Client: What is the starting design, and how does it sit on its target?

Consultant: It is a nanobody against small ribosomal subunit protein bS20 from Aliarcobacter butzleri. The structures and the effects on binding are all computational predictions, and nothing here is measured.

Client: Here are the sequences, with residues numbered consecutively along each chain rather than by an antibody scheme.

Target: MANHKSCEKRARQTVVKTERNRFYKTRIKNVTKSVLSAVELADKEKAVEAMKAANQYFHHCVSKGILKKGTASRKVSRLQLKVNAI

Starting nanobody: QVQLQESGGGLVQPGGSLRLSCAASGSTSKLYGQGWYRQDPGKGRELVALIYDNDDIIYAGSVKGRFTISRDNAKNTVYLEMSSLKPEDTAVYYCNAKEPISPIDFEDFWGQGTQVTVSS

Backbone model:
Amino acid sequence: MANHKSCEKRARQTVVKTERNRFYKTRIKNVTKSVLSAVELADKEKAVEAMKAANQYFHHCVSKGILKKGTASRKVSRLQLKVNAI
Amino acid sequence: QVQLQESGGGLVQPGGSLRLSCAASGSTSKLYGQGWYRQDPGKGRELVALIYDNDDIIYAGSVKGRFTISRDNAKNTVYLEMSSLKPEDTAVYYCNAKEPISPIDFEDFWGQGTQVTVSS
């Protein structure tokens, strides 16, 4: 299975992947929070603009392989429902 | 599960001040946000102020500059300092806590409500 070199390589790759995933997860959370806070304020105009930015960023994450297309579509749909209910 | 206990409501004259407190107990370590909503009879609850897990704060436009939300994590307590109160601030004020169910959905928990009355 793994020898010493293989274990060290796998450990380094895990650290890099963890930091990259944290970077994207943080930004996904931030764009999501922007939509949700506008919804809480009942500010339709801000919510529509925030939703546009979130949709663009989720698409970016799909192109980078961070999100699967199906996952991104569900996030967009659920956030859009909240925006529509304002 | 989060449990919320409000206090500090009352009757005050226009221009007056009140401080609302909300003590939280139970599972408070994972809250997405905490804050205050208010409700007139026959209407839905409207946001007054929220403080998020990253300490970002939002205020409803009608209270910005007059109300201040703060949090004391050591006491698990959220405060609303209300000043320059107007008759239109009269409402039942509810403490709110938002617990994540999933990465994009949250469950709202509510206190019992405390009446604030600003009489002219």

Consultant: The nanobody lies against a helical surface of the target. Its Y32 in CDR1 and Y52, D53 and N54 in CDR2 gather around target K33, while I58 rests on target S37 and L41. Target E40 meets the binder's Y37, L47, L50 and K98. In CDR3, F106 touches target L36, I104 touches R78, and D105 pairs with R78 and K82. We compare each mutant with the reference, meaning the best design so far.

Client: Would N54D, in CDR2, count as an affinity-maturing substitution?

Consultant: Yes, it is predicted to mature affinity. The binder's N54 hydrogen-bonds to target K33, and aspartate, of nearly the same shape, makes that a salt bridge. Binder D56 also pairs with K33, while D53 gives up its bridge and L50 loses touch with target E40. The added negative charge probably suits this lysine-rich patch. This mutant becomes the reference.

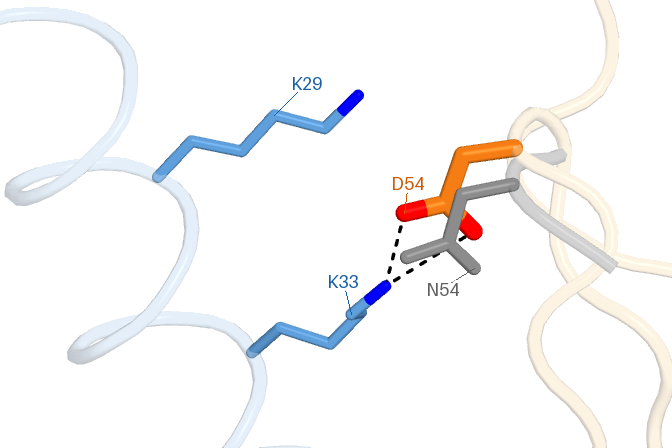
N54D beside target K29 and K33, with the old side chain gray, the new one orange and target residues blue. The close-ups each come from a single predicted structure, whose polar contacts are dashed; only those that persist from model to model count as bonds in the text.

Client: After I58V, also in CDR2, does the binder hold the target more or less avidly?

Consultant: Far less avidly, by prediction. Isoleucine lies against target S37 and L41, and with valine no reliable binding pose emerges. Valine is only one carbon smaller, so the fit here may be very exact.

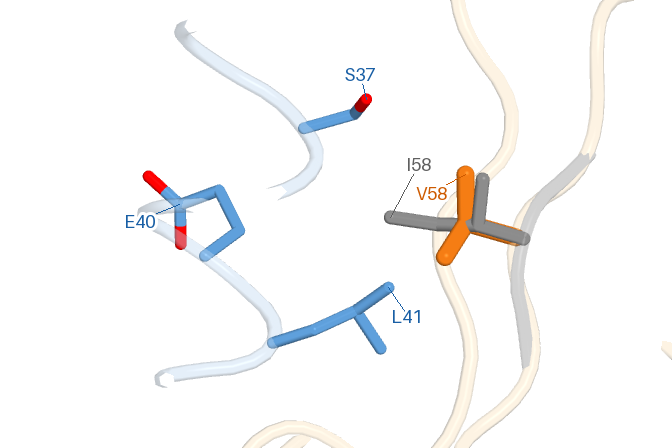
I58V laid onto the earlier design's pose, near target S37, E40 and L41.

Client: Would D105G, in CDR3, strengthen the grip?

Consultant: No, the modelled grip weakens greatly. D105 forms salt bridges with target R78 and K82, and the mutant cannot be placed with confidence. Glycine removes the charge and loosens the backbone, and either could be responsible.

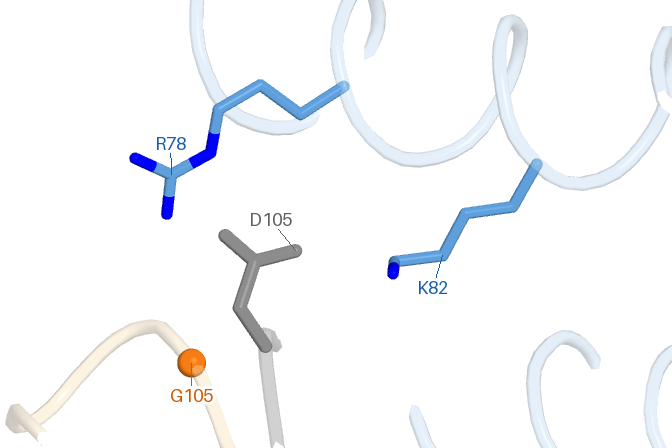
D105G superimposed on the earlier design's pose, with target R78 and K82.

Client: How would you classify F106H, next along the loop: enhancing, neutral or detrimental?

Consultant: Strongly detrimental to predicted affinity. The phenylalanine ring rests on target L36, whereas the histidine mutant has no dependable pose. A smaller, more polar ring is probably a poor partner for leucine.

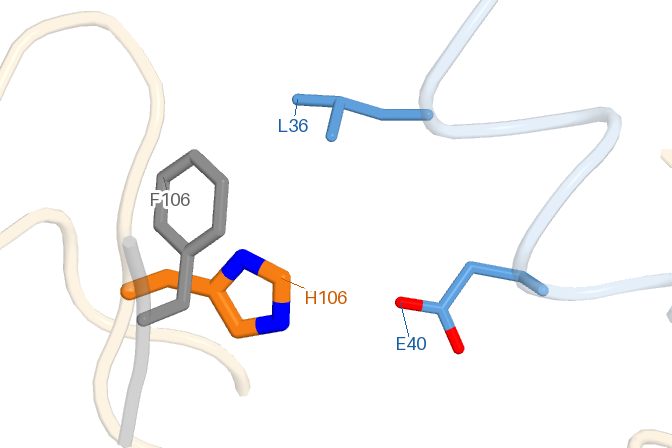
F106H with target L36 and E40.

Client: Is the D56V mutant, back in CDR2, going to bind worse?

Consultant: Yes, it is expected to bind much worse. D56 lies against target K33 and forms a salt bridge with it. With valine, which cannot pair with a charge, the placement becomes uncertain. That suggests D54 alone is not enough for this lysine.

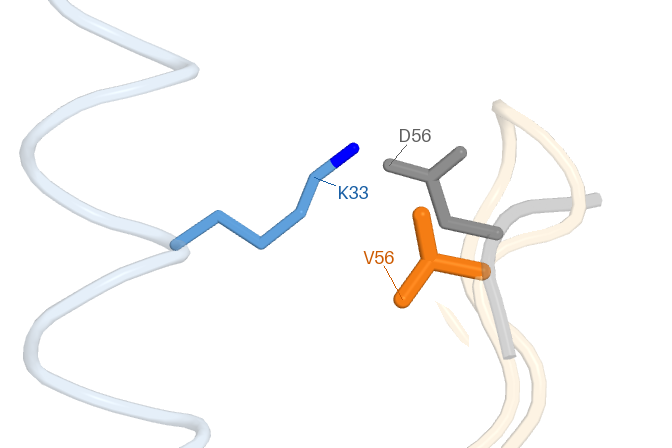
D56V next to target K33.

Client: Would I58V/I104Y mature affinity?

Consultant: No, computed affinity erodes sharply. In the reference, I58 touches target S37 and L41, and I104 touches R78 and L79, but the mutant has no trustworthy pose. Since I58V does this by itself, we learn little about the tyrosine.

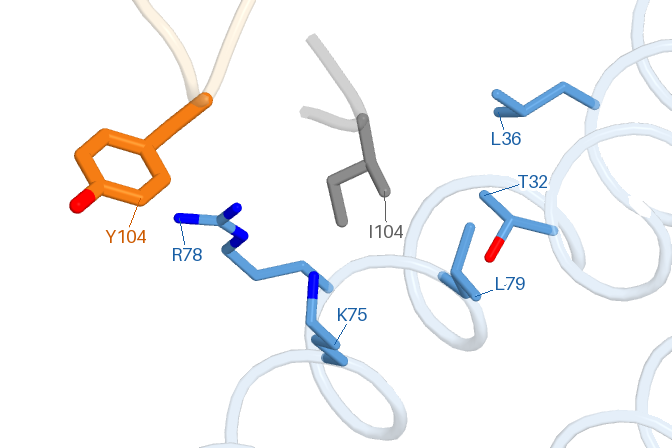
I104Y laid onto the earlier design's pose, among target T32, L36, K75, R78 and L79.

Client: Does D105Q make the binder more or less avid?

Consultant: Much less avid, the predictions say. Aspartate's pairing with target R78 and K82 again gives way to an unsettled pose. Glutamine can hydrogen-bond and lacks glycine's flexibility, so the two mutants together point to the missing negative charge as the likely cause.

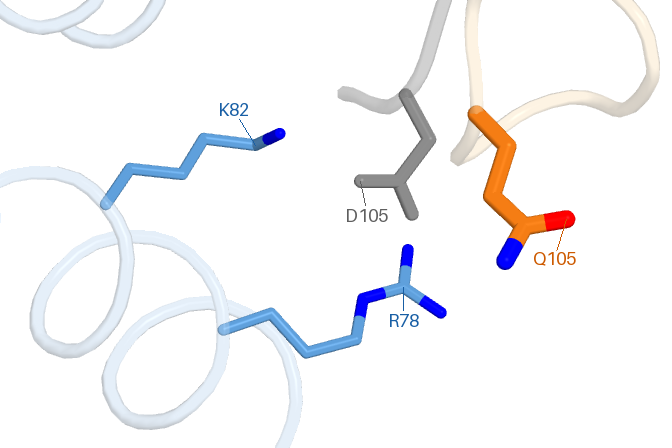
D105Q placed on the earlier design's pose, beside target R78 and K82.

Client: Would I58W tighten the binder's hold?

Consultant: No, the predicted hold is far weaker. Where isoleucine fits against target S37 and L41, tryptophan leaves no convincing arrangement. With both a smaller and a larger hydrophobic side chain faring badly, shape seems to matter more than hydrophobicity alone.

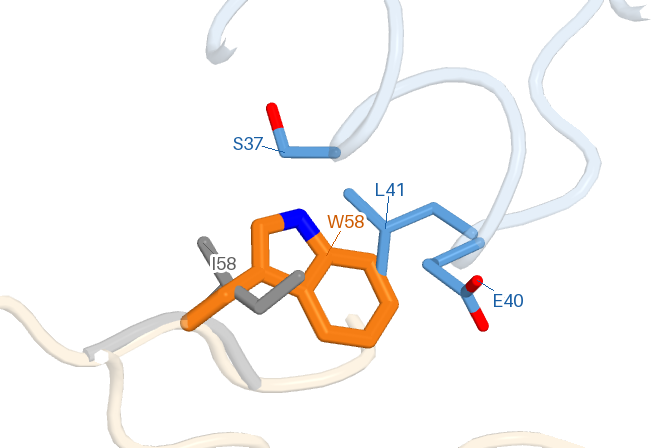
I58W overlaid on the earlier design's pose, with target S37, E40 and L41.

Client: Is Y32K/Y52W, spanning CDR1 and CDR2, enhancing, neutral or detrimental?

Consultant: Enhancing, as modelled. In the reference, Y32 only grazes target K33 and L36, and K32 makes no lasting contact. Y52 touches only K33, while W52 keeps that contact, reaches L36 and hydrogen-bonds to S37. Tryptophan offers a broader ring and an NH donor, which makes it a plausible source of the gain, but neither substitution is tested alone. Both carry forward into the new reference.

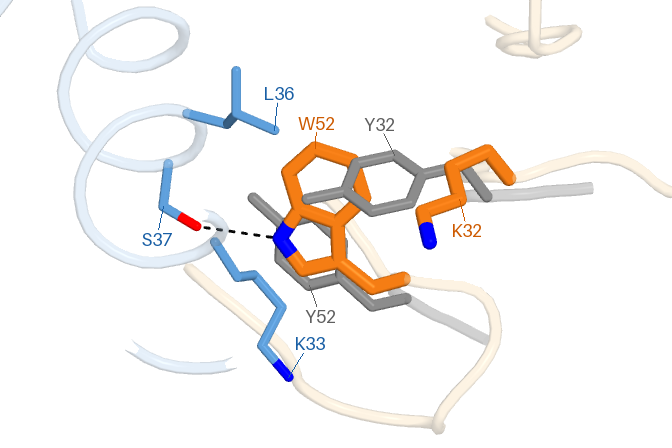
Y52W and Y32K with target K33, L36 and S37.

Client: Will the S29F/I104Y mutant bind worse?

Consultant: No, its predicted binding is about the same. Binder position 29, in CDR1, has no persistent target contact with either side chain. I104 touches target R78, L79 and K82 and has a backbone hydrogen bond to K82, whereas Y104 rests on K75 instead. Elsewhere, binder S102 loses a hydrogen bond to R78, W52 gains contact with target E40, and binder D108 comes near E40's like charge. Gains and losses may cancel, and the reference stays.

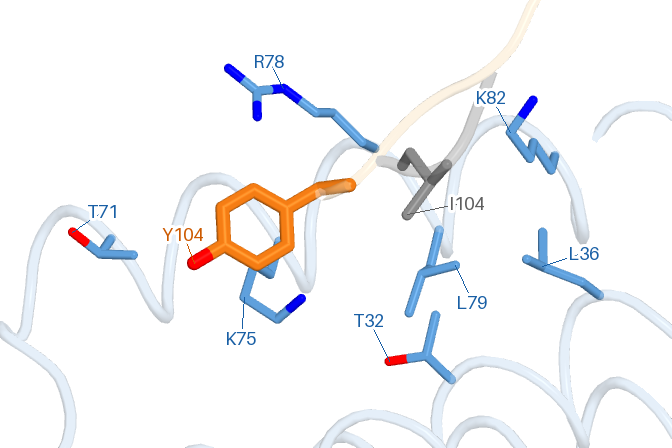
I104Y amid target residues including K75, R78, L79 and K82.

Client: Would I104F be an affinity-maturing change?

Consultant: No, modelled affinity falls steeply. Phenylalanine keeps isoleucine's contact with target R78 and L79 and the backbone hydrogen bond to K82. It no longer lies against K82, but adds T32 and K75. These contacts don't explain so large a drop, and since tyrosine is tolerated alongside S29F, we cannot simply blame an aromatic ring.

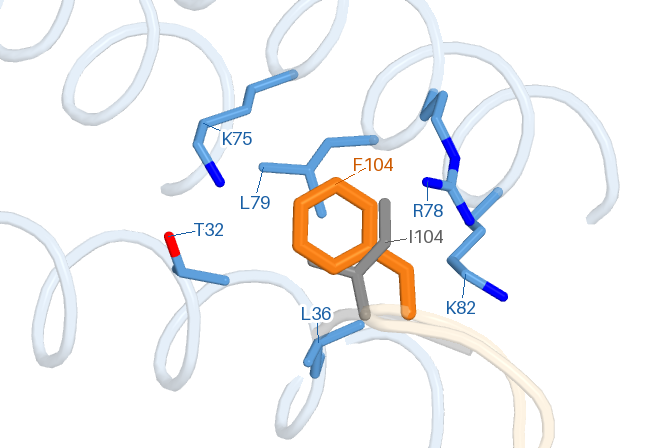
I104F surrounded by target T32, L36, K75, R78, L79 and K82.

Client: After Q34V, in CDR1, is binding more or less avid?

Consultant: More avid, according to the prediction. Neither glutamine nor valine makes steady contact with the target, so the effect is presumably indirect. Valine favors beta strands and may help support the neighboring loops. The binder's W52 gains contact with target E40, D54 with K33 and I104 with K75, while the hydrogen bonds from S102 to R78 and from I104 to K82 disappear. This mutant is now the reference.

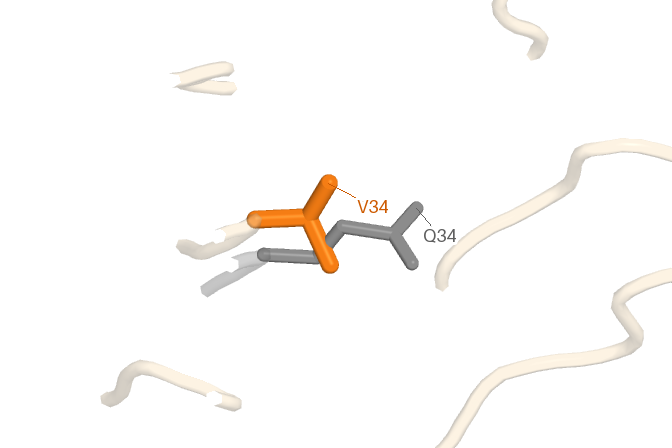
Q34V, with no target residue close enough to be drawn.

Client: Would I58R strengthen the grip?

Consultant: No, it is expected to weaken it. Arginine touches target S37, as isoleucine does in this reference, but binder D54 loses its close fit against K33 and I104 loses K75. A long, charged side chain may shift how the binder sits, consistent with this position preferring isoleucine's shape.

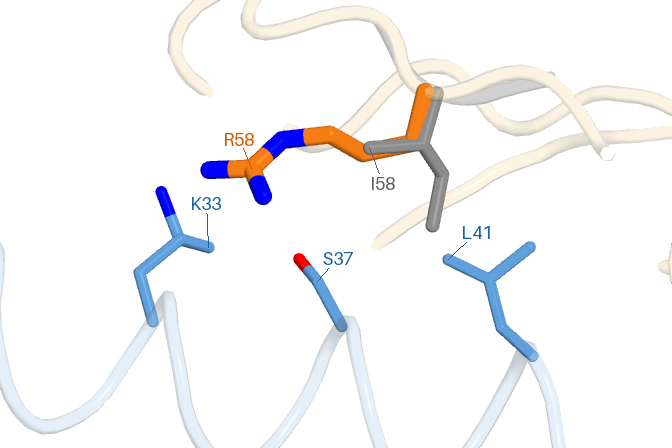
I58R near target K33, S37 and L41.

Client: Which class does K98E, in CDR3, fall into: enhancing, neutral or detrimental?

Consultant: Severely detrimental in the prediction. K98 rests against target E40 and forms a salt bridge with it, and the mutant finds no credible pose. Glutamate would put one negative charge against another, probably turning attraction into repulsion.

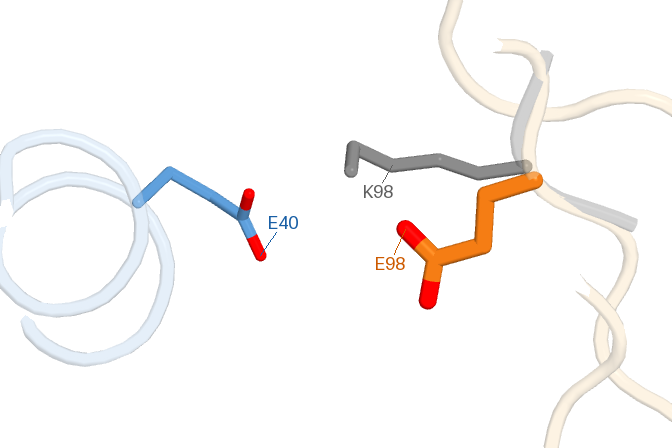
K98E laid onto the earlier design's pose, beside target E40.

Client: Is K98R going to bind worse?

Consultant: Yes, far worse by computation. Arginine keeps the salt bridge to target E40 but lacks lysine's snug contact with it. The contacts of binder W52 with E40, D54 with K33 and I104 with K75 also loosen. Positive charge is apparently not sufficient, and the broader arginine tip may fit poorly.

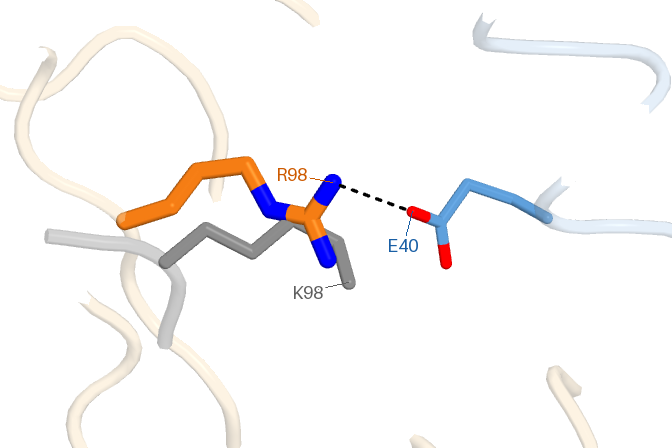
K98R with target E40.

Client: Would D54Q mature affinity?

Consultant: No, predicted affinity erodes. In this reference, D54 nestles against target K29 and K33 and forms salt bridges with both, while glutamine makes no stable target contact. Binder D53 resumes pairing with K33 and I104 regains its backbone hydrogen bond to K82, but W52 loses E40 and I104 loses K75. Aspartate outperforms both neutral amides, which suggests that its charge is what counts.

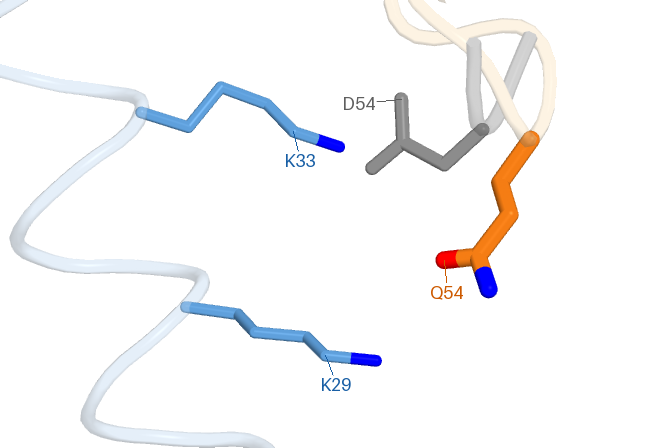
D54Q beside target K29 and K33.

Client: Which design comes out best overall?

Consultant: The one carrying Y32K/Q34V/Y52W/N54D. It is predicted to bind far better than the starting design, and its interface is modelled with confidence.

Final nanobody: QVQLQESGGGLVQPGGSLRLSCAASGSTSKLKGVGWYRQDPGKGRELVALIWDDDDIIYAGSVKGRFTISRDNAKNTVYLEMSSLKPEDTAVYYCNAKEPISPIDFEDFWGQGTQVTVSS

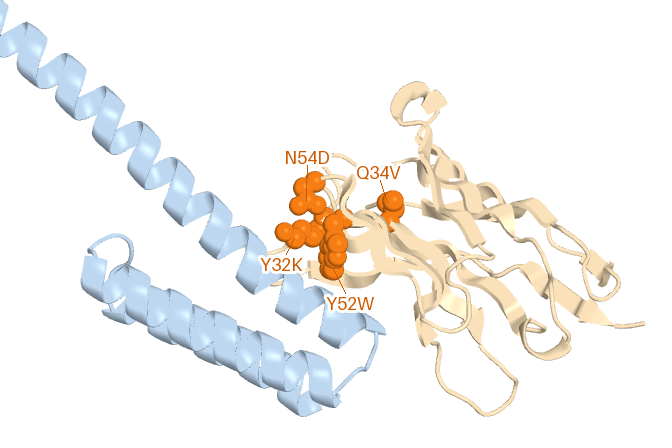
The whole final complex, with the target pale blue, the binder pale orange and the side chains that differ from the start as orange spheres.

Client: So what does this target want from a binder?

Consultant: The predictions favor charges matched to each patch: aspartates at binder positions 54 and 56 for the target's K29 and K33 region, aspartate at 105 for K82 and nearby R78, and specifically lysine at 98 for E40. The binder's Y37, L47 and L50 also surround E40, though they go untested.

Among the nonpolar contacts, they favor phenylalanine at 106 on target L36 and isoleucine at 58 on S37. Isoleucine at 104 serves against K75, L79 and K82, with tyrosine a possible alternative. Tryptophan at 52 spans K33, L36, S37 and E40, although its benefit is seen only together with K32. Valine at 34 appears to help without touching the target.

They argue against neutralizing those aspartates, putting glutamate or arginine at 98, making 106 polar, using phenylalanine at 104, or changing the size or charge of 58. Even conservative substitutions can carry a large predicted cost on this surface.